# Refining a Nanobody Against a Winged Helix-Turn-Helix Domain

## The target and its site

The target is a winged helix-turn-helix domain-containing protein from the bacterium *Gilvibacter*; domains of this family commonly bind DNA. The binder is a nanobody, a single antibody domain that meets its target mainly through three loops, CDR1 to CDR3. Both chains are numbered sequentially from their first residue. All structures and binding effects described here were calculated by computer; none was measured in the laboratory.

Target sequence: MSLEIKSRIWIEKDGQTLLGHGRVQLLAAIEATGSLSAAAKSISLSYKKAWRLLDEMNTTAATPLVVTSVGGKDGGGAQLTEAGTQIVASFNHIRSECDKLLDQLSKQLPPA

Starting nanobody: EVQLVESGGGLVQAGGSLRLSCVASGIGSSLEFMAWYRQPPGNERDWVATILDGKQIYADSVKGRFTVSRDNAKNTLYLQMNSLEPEDTATYYCWDLYRSIWGQGTLVTVSS

Co-folded model of the target and the binder:
Amino acid sequence: MSLEIKSRIWIEKDGQTLLGHGRVQLLAAIEATGSLSAAAKSISLSYKKAWRLLDEMNTTAATPLVVTSVGGKDGGGAQLTEAGTQIVASFNHIRSECDKLLDQLSKQLPPA
Amino acid sequence: EVQLVESGGGLVQAGGSLRLSCVASGIGSSLEFMAWYRQPPGNERDWVATILDGKQIYADSVKGRFTVSRDNAKNTLYLQMNSLEPEDTATYYCWDLYRSIWGQGTLVTVSS
């Protein structure tokens, strides 16, 4: 058995949480489905909580990360903005670099 | 870099069964947050199933017919598809929600 270092990272803007693990998953699910309702369902999240997280992200960000279309009940459309797409890509890149570093450091841990 | 490779697609008659595999590799790869999507010819990509912290979630159209599972020793995600219908014809993709990475897809054709 080998020891592995685990981490949790998040991005703040002016002391406010902008993105973390769960919010990035919601953004990715929106990109994959094109709908907030479908995105929430695909990651076992209530529609109400998905809406709240989306609203919090858009309020905190300098420009909206997601735009929704007024379409009616049960799944008005949702799409990432260019800013949303870019921040998800940046977050995933950063996480990948952290994973590489932590993989190297895990190999330096003494046996336990 | 994490990579996902699907396999197991092919031609099958309606009512038949098929098991798709998705092998994950690379530093930081994991099967904690994985999904299957499909893209029917000429149509948009549809969510099929998600495995999330050991919980399986299915689209209504496949409930009772499809089962998602994983084998951590082989770092492989599976989609068992039973009672296949012509409407299940699509290219099937596995997707890493944690890193927003797609596989290249495997074609499933269900003949009547």

The site lies almost wholly on helices. One stretch of the target runs from His21 to Thr33 and includes Gln25, Ala28, Glu31 and Ala32. A second, Lys41 to Ser44, ends in a loop, and a third runs from Thr85 to Arg95. The surface therefore mixes small alanines, polar groups and charges of both signs.

In the starting model, the binder's Phe33 (CDR1) lay against the target's His21 and Gln25. In CDR2, Thr50 used its side chain to hydrogen-bond the backbone of the target's Ser42, while Leu52 and Ile57 touched Ile43. In CDR3, Trp95 covered Ala28 and Ala32, Tyr98 met His21 and Arg95, and Arg99 formed a salt bridge with Asp99. The framework residues Tyr37, Trp47 and Trp102 completed the contact.

Each step below was compared with the reference, meaning the best design up to that point.

## Step 1: p.Ile27Thr + p.Phe33Leu + p.Leu52Ile

This combination was predicted to be tolerated, with binding about level, and the starting design stayed the reference. Ile27 had rested on the target's Lys100, and Thr27 lost that contact. Leu33 kept only a light touch on His21 and Gln25, whereas Ile52 still met Ile43. The conserved greasy character at positions 33 and 52 may have limited the cost.

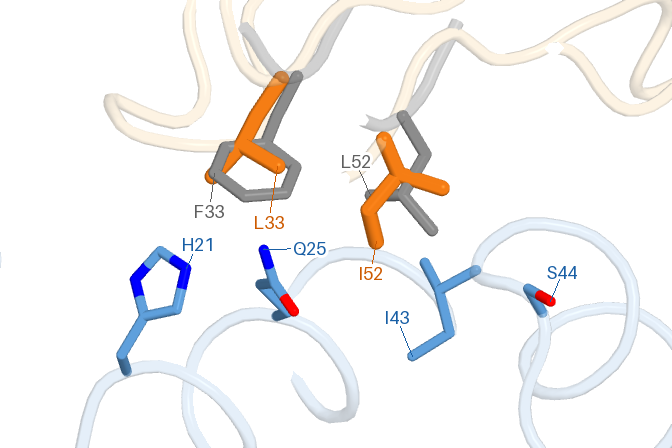
The binder changes p.Phe33Leu and p.Leu52Ile near the target's His21, Gln25, Ile43 and Ser44, with old side chains gray, new ones orange and target residues blue. Here and below, any dashes link polar atoms that lie close in one sampled model; the text goes by what most predictions agree on, which may be fewer bonds.

## Step 2: p.Ile27Val + p.Tyr98Trp + p.Ser100Asp

Together these changes were predicted to be severely damaging, and the reference was kept. Tyr98 had lain against the target's His21 and Arg95, and Ser100 had lightly touched Ala28, Val88 and Asn92. For the variant, the model found no binding arrangement it could trust, so no new contacts can be read and no single change can be blamed.

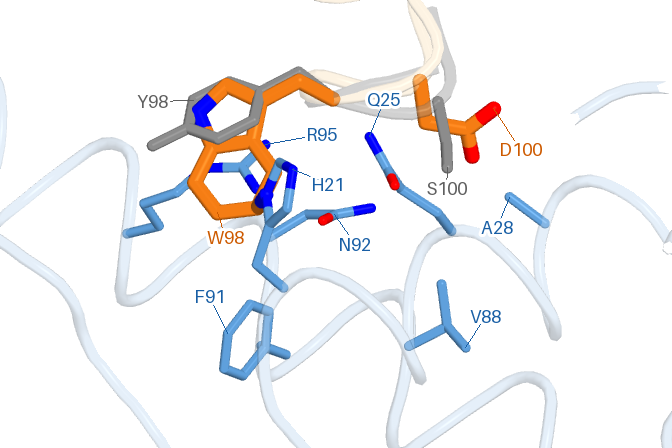
The changes p.Tyr98Trp and p.Ser100Asp, shown with the target's His21, Gln25, Ala28, Val88, Phe91, Asn92 and Arg95.

## Step 3: p.Leu52Gly + p.Tyr98Phe

The pair was predicted to be tolerated, leaving the reference as it was. Gly52 lost the contact Leu52 had made with the target's Ile43. Phe98 held on to His21 and Arg95, added Gln25, and gained a hydrogen bond from its backbone to Asn92. Those gains may have offset the loss at position 52, since the ring at 98 was retained.

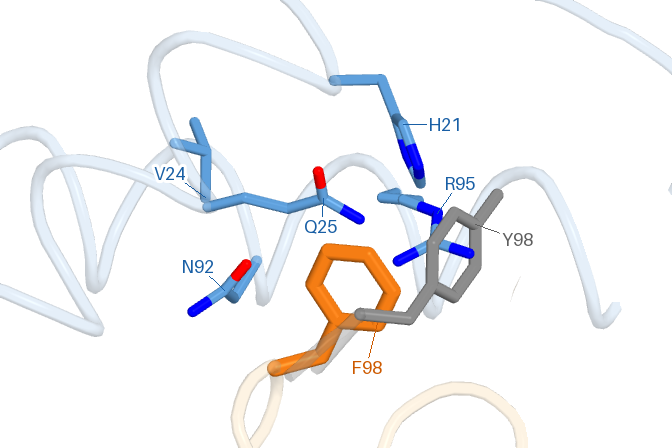
The change p.Tyr98Phe beside the target's His21, Val24, Gln25, Asn92 and Arg95.

## Step 4: p.Trp95Phe + p.Tyr98Thr

Here the outcome was predicted to be advantageous, and this design became the new reference. Phe95 still covered the target's Ala28 but no longer Ala32; Thr98 kept His21 but gave up Arg95. Nearby, the binder's Leu97 gained contact with Ile43. Smaller side chains may have let the loop settle better, though the contacts alone do not prove it, and the two changes were not separated.

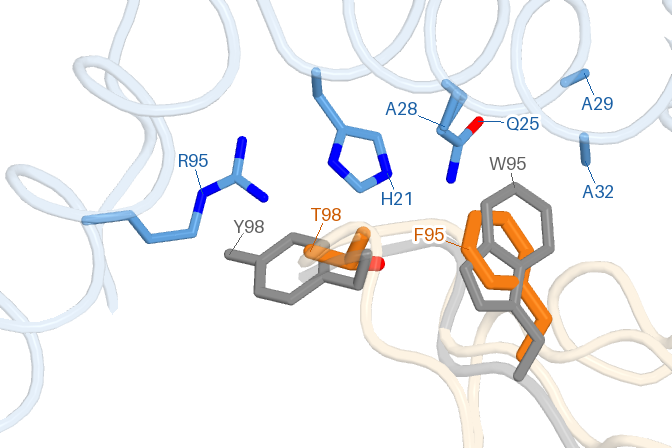
The changes p.Trp95Phe and p.Tyr98Thr, with the target's His21, Gln25, Ala28, Ala29, Ala32 and Arg95.

## Step 5: p.Thr50Ala + p.Leu97Phe + p.Thr98Asn

This set was predicted to be severely damaging, so the step 4 design remained the reference. In it, Thr50 hydrogen-bonded the backbone of the target's Ser42, Leu97 lay on Gln25 and Ile43, and Thr98 met His21. The variant again gave no reliable arrangement. Alanine cannot make the side-chain hydrogen bond of Thr50, which may have contributed, but the three changes cannot be told apart.

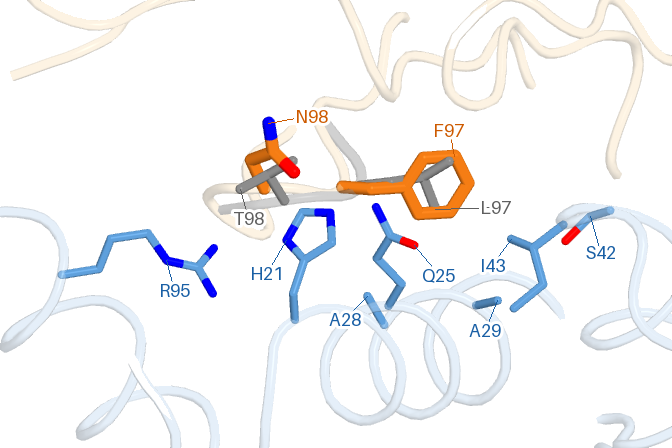
The changes p.Leu97Phe and p.Thr98Asn, with the variant laid onto the earlier design's pose near the target's His21, Gln25, Ala28, Ala29, Ser42, Ile43 and Arg95.

## Step 6: p.Ser100Arg

Alone, this change was predicted to be severely damaging, and the reference did not move. Ser100 had only grazed the target's Ala28, Val88 and Asn92. Arg100 formed a salt bridge with Glu31 and lay against Thr85, but the binder sat in a different pose. The new charge pairing was evidently not enough to make that arrangement a good one.

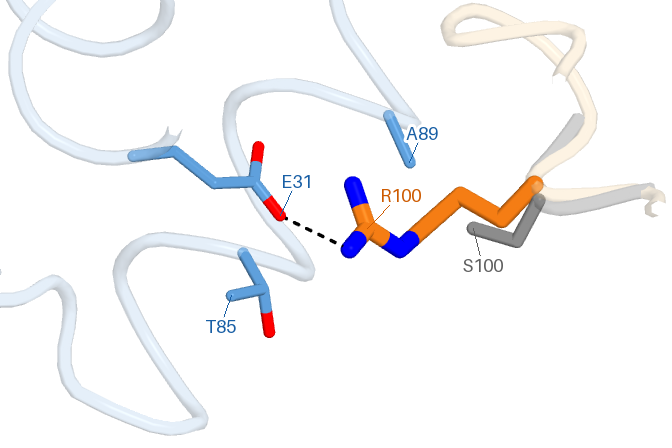
The change p.Ser100Arg near the target's Glu31, Thr85 and Ala89, with the old binder laid onto the new pose.

## Step 7: p.Thr98Ala

Shortening this side chain was predicted to be tolerated, and the reference was retained. Thr98 had rested on the target's His21; Ala98 made only slight contacts with Val24, Gln25, Asn92 and Arg95. Phe33 also lost its hold on His21, and the binder's Arg99 came close to the like-charged Arg95. The near-level result suggests that little depended on the side chain of Thr98.

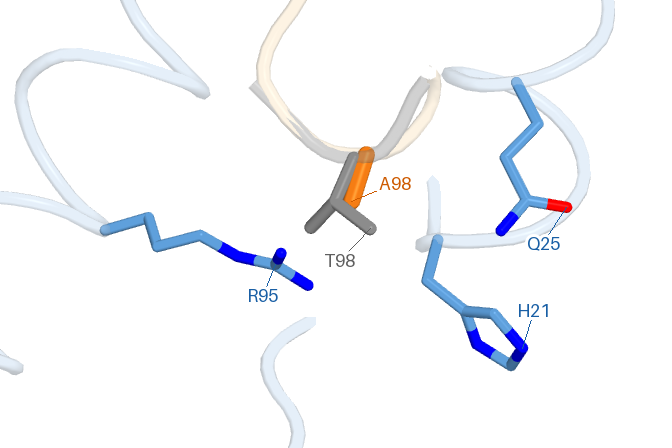
The change p.Thr98Ala beside the target's His21, Gln25 and Arg95.

## Step 8: p.Ile27Val + p.Ile57Leu

The two changes were predicted to be damaging, so the reference stood. Ile27 had touched the target's Asp99, Lys100 and Asp103, and the shorter Val27 kept no steady contact. Leu57 still lay on Ile43 and Ser44, just as Ile57 had. The visible loss was at position 27, but the pair does not show which change was responsible.

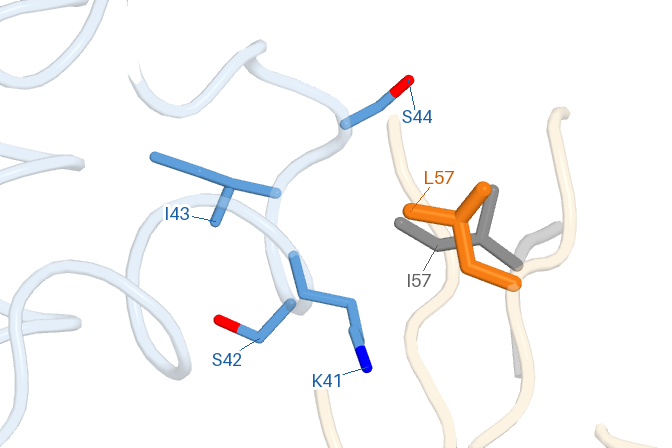
The change p.Ile57Leu near the target's Lys41, Ser42, Ile43 and Ser44.

## Step 9: p.Ile57Val

This single change was predicted to be advantageous, and its design became the reference. Ile57 had lain against the target's Ile43 and Ser44; the smaller Val57 only brushed Lys41 and Ser44. Contact was lost while predicted binding improved, so the contacts do not explain the gain.

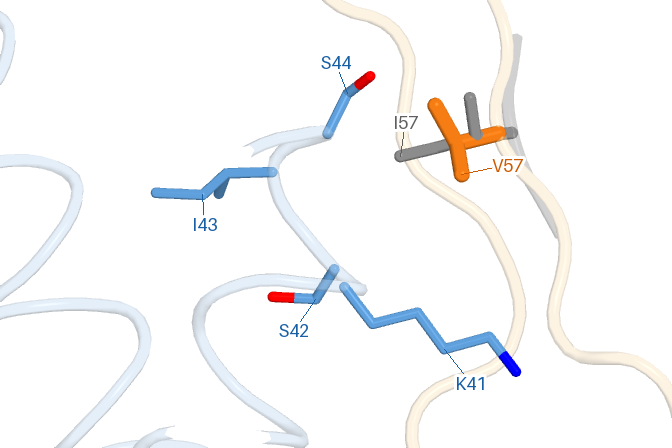
The change p.Ile57Val near the target's Lys41, Ser42, Ile43 and Ser44.

## Step 10: p.Phe33Trp + p.Ser100Arg

The combination was predicted to be damaging, and the step 9 design was kept. Trp33 exchanged the target's His21 for Ile43 while holding Gln25. Arg100 paired with Glu31 and lay on Ala28 and Val88, and Leu97 gained Ala29. In return, Ile27 lost its contact with Asp99 and Arg99 lost its salt bridge to the same residue. These losses may have outweighed the new charge pair.

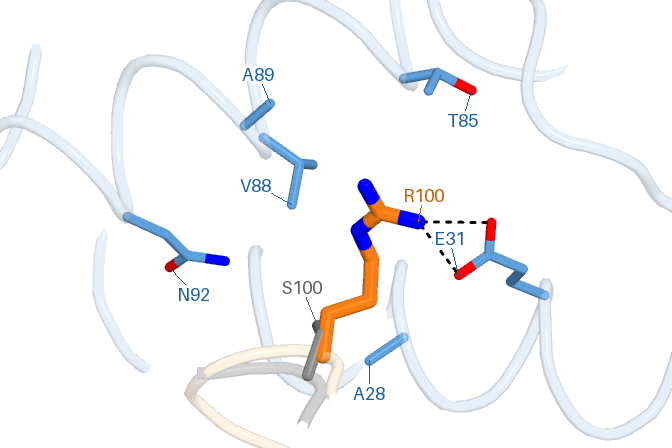
The change p.Ser100Arg near the target's Ala28, Glu31, Thr85, Val88, Ala89 and Asn92.

## Step 11: p.Phe33Trp + p.Val57Ile + p.Ser100Arg

With isoleucine back at position 57, the set was predicted to be severely damaging, and the reference was unchanged. Arg100 made the same contacts as in step 10, and Ile57 recovered the target's Ile43 and Ser44. Trp33 touched only Gln25, however, and Ile27 lost both Asp99 and Lys100. Thr98 gained a backbone hydrogen bond to Asn92 but left Arg95. Compared with step 10, the added p.Val57Ile made matters worse, in line with step 9.

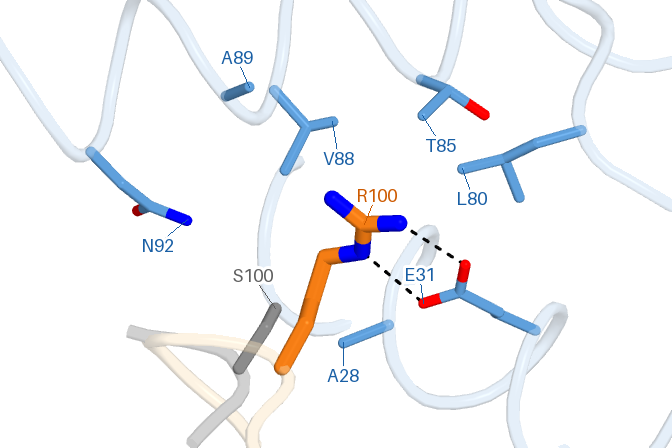
The change p.Ser100Arg in the step 11 variant, with the target's Ala28, Glu31, Leu80, Thr85, Val88, Ala89 and Asn92.

## Step 12: p.Ser100Arg

On the step 9 design, this change by itself was predicted to be damaging, and it was not carried forward. Arg100 again reached the target's Glu31, Ala28 and Val88, and Leu97 gained Ala29. Ile27 lost Asp99, as did the salt bridge of Arg99. The cost therefore did not require Trp33, and lost contacts elsewhere remain a plausible reason.

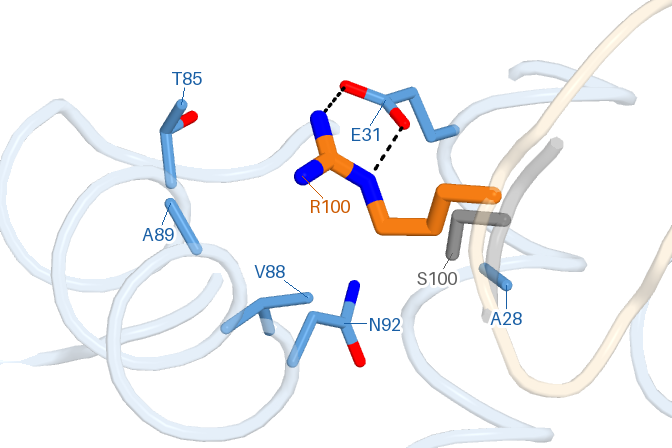
The single change p.Ser100Arg on the step 9 design, with the target's Ala28, Glu31, Thr85, Val88, Ala89 and Asn92.

## Step 13: p.Arg99Tyr

This change was predicted to be advantageous and gave a new reference. Arg99 had made a backbone hydrogen bond to the target's Asn92, lain against Arg95 and formed a salt bridge with Asp99. Tyr99 kept the first two contacts, added Ser96, and replaced the salt bridge with a hydrogen bond. Removing a positive charge beside the target's Arg95 may have helped.

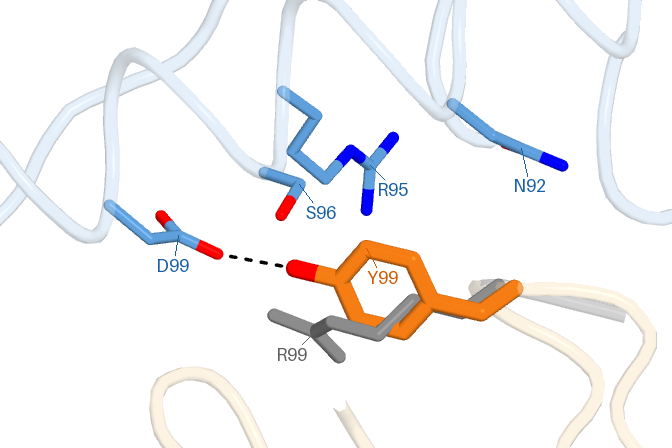
The change p.Arg99Tyr beside the target's Asn92, Arg95, Ser96 and Asp99.

## Step 14: p.Ser100Arg

With Tyr99 in place, this change was still predicted to be damaging, and the step 13 design was retained. Arg100 made its usual salt bridge with the target's Glu31 and contacts with Ala28 and Val88. But Tyr99 lost both its backbone hydrogen bond to Asn92 and its contact with Arg95, and Ile27 lost Asp99. The gain at one position seems to have come at its neighbor's expense.

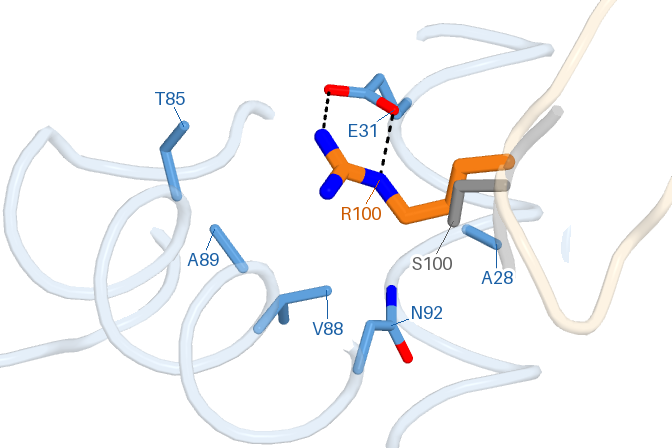
The change p.Ser100Arg on the step 13 design, with the target's Ala28, Glu31, Thr85, Val88, Ala89 and Asn92.

## Step 15: p.Phe95Trp + p.Ser100Arg

This pair was predicted to be severely damaging, so the reference held. Trp95 covered the target's Ala28 and Ala32 as Phe95 had, and added Glu31, which Arg100 also engaged. Val57 gained Ser44, and Thr98 gained a backbone hydrogen bond to Asn92. Leu97 lost Ile43 and Ile27 lost Asp99. Those losses look too modest to explain so large a drop.

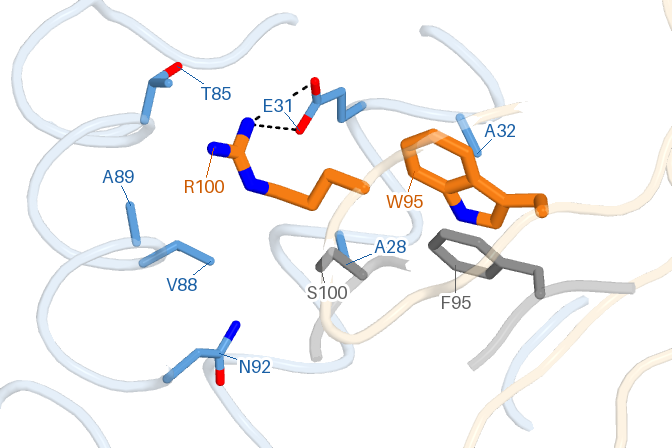
The changes p.Phe95Trp and p.Ser100Arg, with the target's Ala28, Glu31, Ala32, Thr85, Val88, Ala89 and Asn92.

## Step 16: p.Phe33Trp + p.Phe95Trp + p.Ser100Arg

All three together were predicted to be advantageous, and the design became the reference. The pose shifted. Trp33 now spanned the target's His21, Val24, Gln25 and Arg95, Trp95 lay on Glu31 and Ala32, and Arg100 kept its salt bridge with Glu31. Leu52 reached Gln25, and Asp53 hydrogen-bonded His21 and Gln25. Contacts of Ile27 with Asp99 and Lys100, and of Leu97 with Ile43, were lost. Set against step 15, the added Trp33 turned the outcome around, perhaps because its large aromatic surface supported the shifted pose.

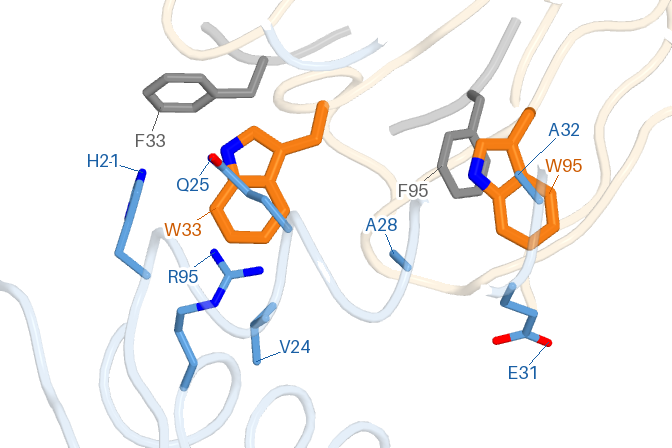
The changes p.Phe33Trp and p.Phe95Trp, with the target's His21, Val24, Gln25, Ala28, Glu31, Ala32 and Arg95.

## Step 17: p.Trp33Tyr + p.Arg100Asp

These changes were predicted to be severely damaging, and the step 16 design stayed in place. Tyr33 kept the target's His21 and Gln25 but lost Val24 and Arg95. Asp100 put a negative charge near Glu31 where a salt bridge had been, a likely source of repulsion. The pose shifted again: Asp53 lost both hydrogen bonds and Leu52 lost Gln25, despite a new salt bridge between the binder's Asp60 and the target's Lys41.

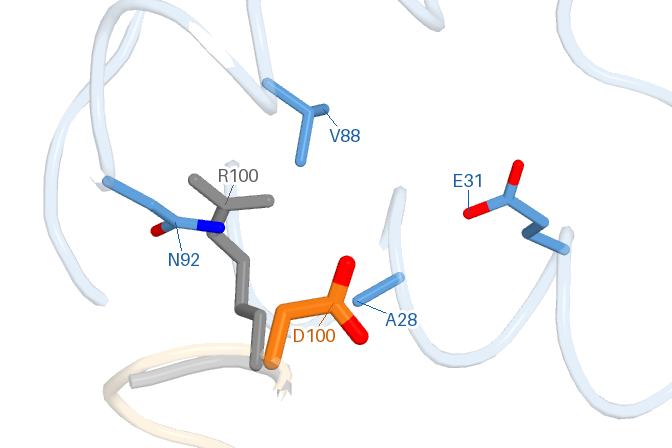
The change p.Arg100Asp near the target's Ala28, Glu31, Val88 and Asn92, with the old binder laid onto the new pose.

## Step 18: p.Trp33Ile + p.Arg100Asn

This pair, too, was predicted to be severely damaging and was not adopted. Ile33 only skimmed the target's Gln25, and the uncharged Asn100 lightly touched Ala28, Val88 and Asn92 without the salt bridge to Glu31. Asp53 and Leu52 lost the same contacts as in step 17, while Asp60 again paired with Lys41. Losing aromatic surface and charge together probably mattered, but their shares are unknown.

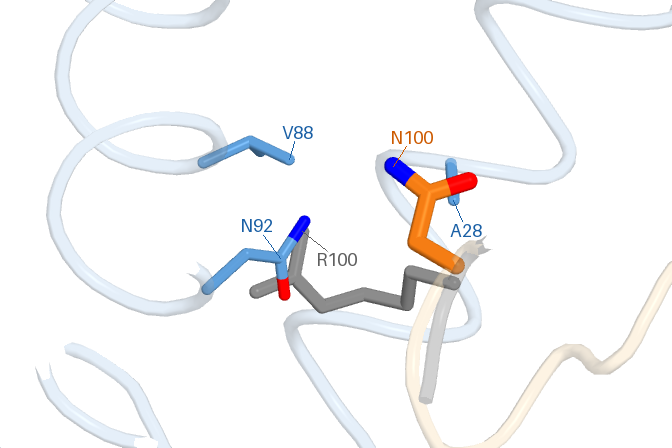
The change p.Arg100Asn near the target's Ala28, Val88 and Asn92, with the old binder laid onto the new pose.

## The final design

The best design overall was that of step 16, predicted to bind far better than the starting nanobody. It differs from the start by p.Phe33Trp + p.Ile57Val + p.Tyr98Thr + p.Arg99Tyr + p.Ser100Arg; position 95 returned to its original tryptophan.

Final nanobody: EVQLVESGGGLVQAGGSLRLSCVASGIGSSLEWMAWYRQPPGNERDWVATILDGKQVYADSVKGRFTVSRDNAKNTLYLQMNSLEPEDTATYYCWDLTYRIWGQGTLVTVSS

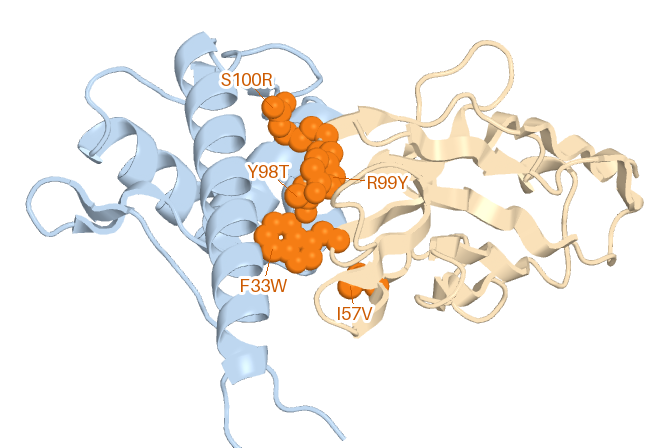
The whole final complex, with the target pale blue, the binder pale orange, and the side chains that differ from the start as orange spheres.

## What this target wants from a binder

The predictions favor a broad aromatic residue at binder position 33, facing the target's His21, Val24, Gln25 and Arg95. Tryptophan did this in the final design, but only alongside Trp95 and Arg100; with Arg100 and Phe95 it had not helped. Position 95 likewise needs an aromatic ring over the alanines, and whether Phe or Trp is better depends on its neighbors.

At position 100, a positive charge can pair with the target's Glu31, yet arginine was predicted to help only with both tryptophans present. A salt bridge is therefore no guarantee of better binding. A negative charge there is best avoided, although both aspartate variants carried other changes.

Position 57 favors valine over the bulkier isoleucine, and position 99 favors tyrosine over arginine beside the target's Arg95. Position 98 accepts a small residue: threonine served well and alanine was tolerated. Asparagine and tryptophan there appeared only in failed combinations, so their own effects remain open.

In CDR2, the final model uses Thr50 to hold the backbone of the target's Ser42, Leu52 to cover Gln25 and Ile43, and Asp53 to hydrogen-bond His21 and Gln25. These are sensible features to keep, though none was tested alone. The same holds for Tyr37, Trp47 and Trp102, framework contacts that were never varied. Above all, the predictions favor judging changes in CDR1 and CDR3 together, because the value of one side chain depended on the others around it.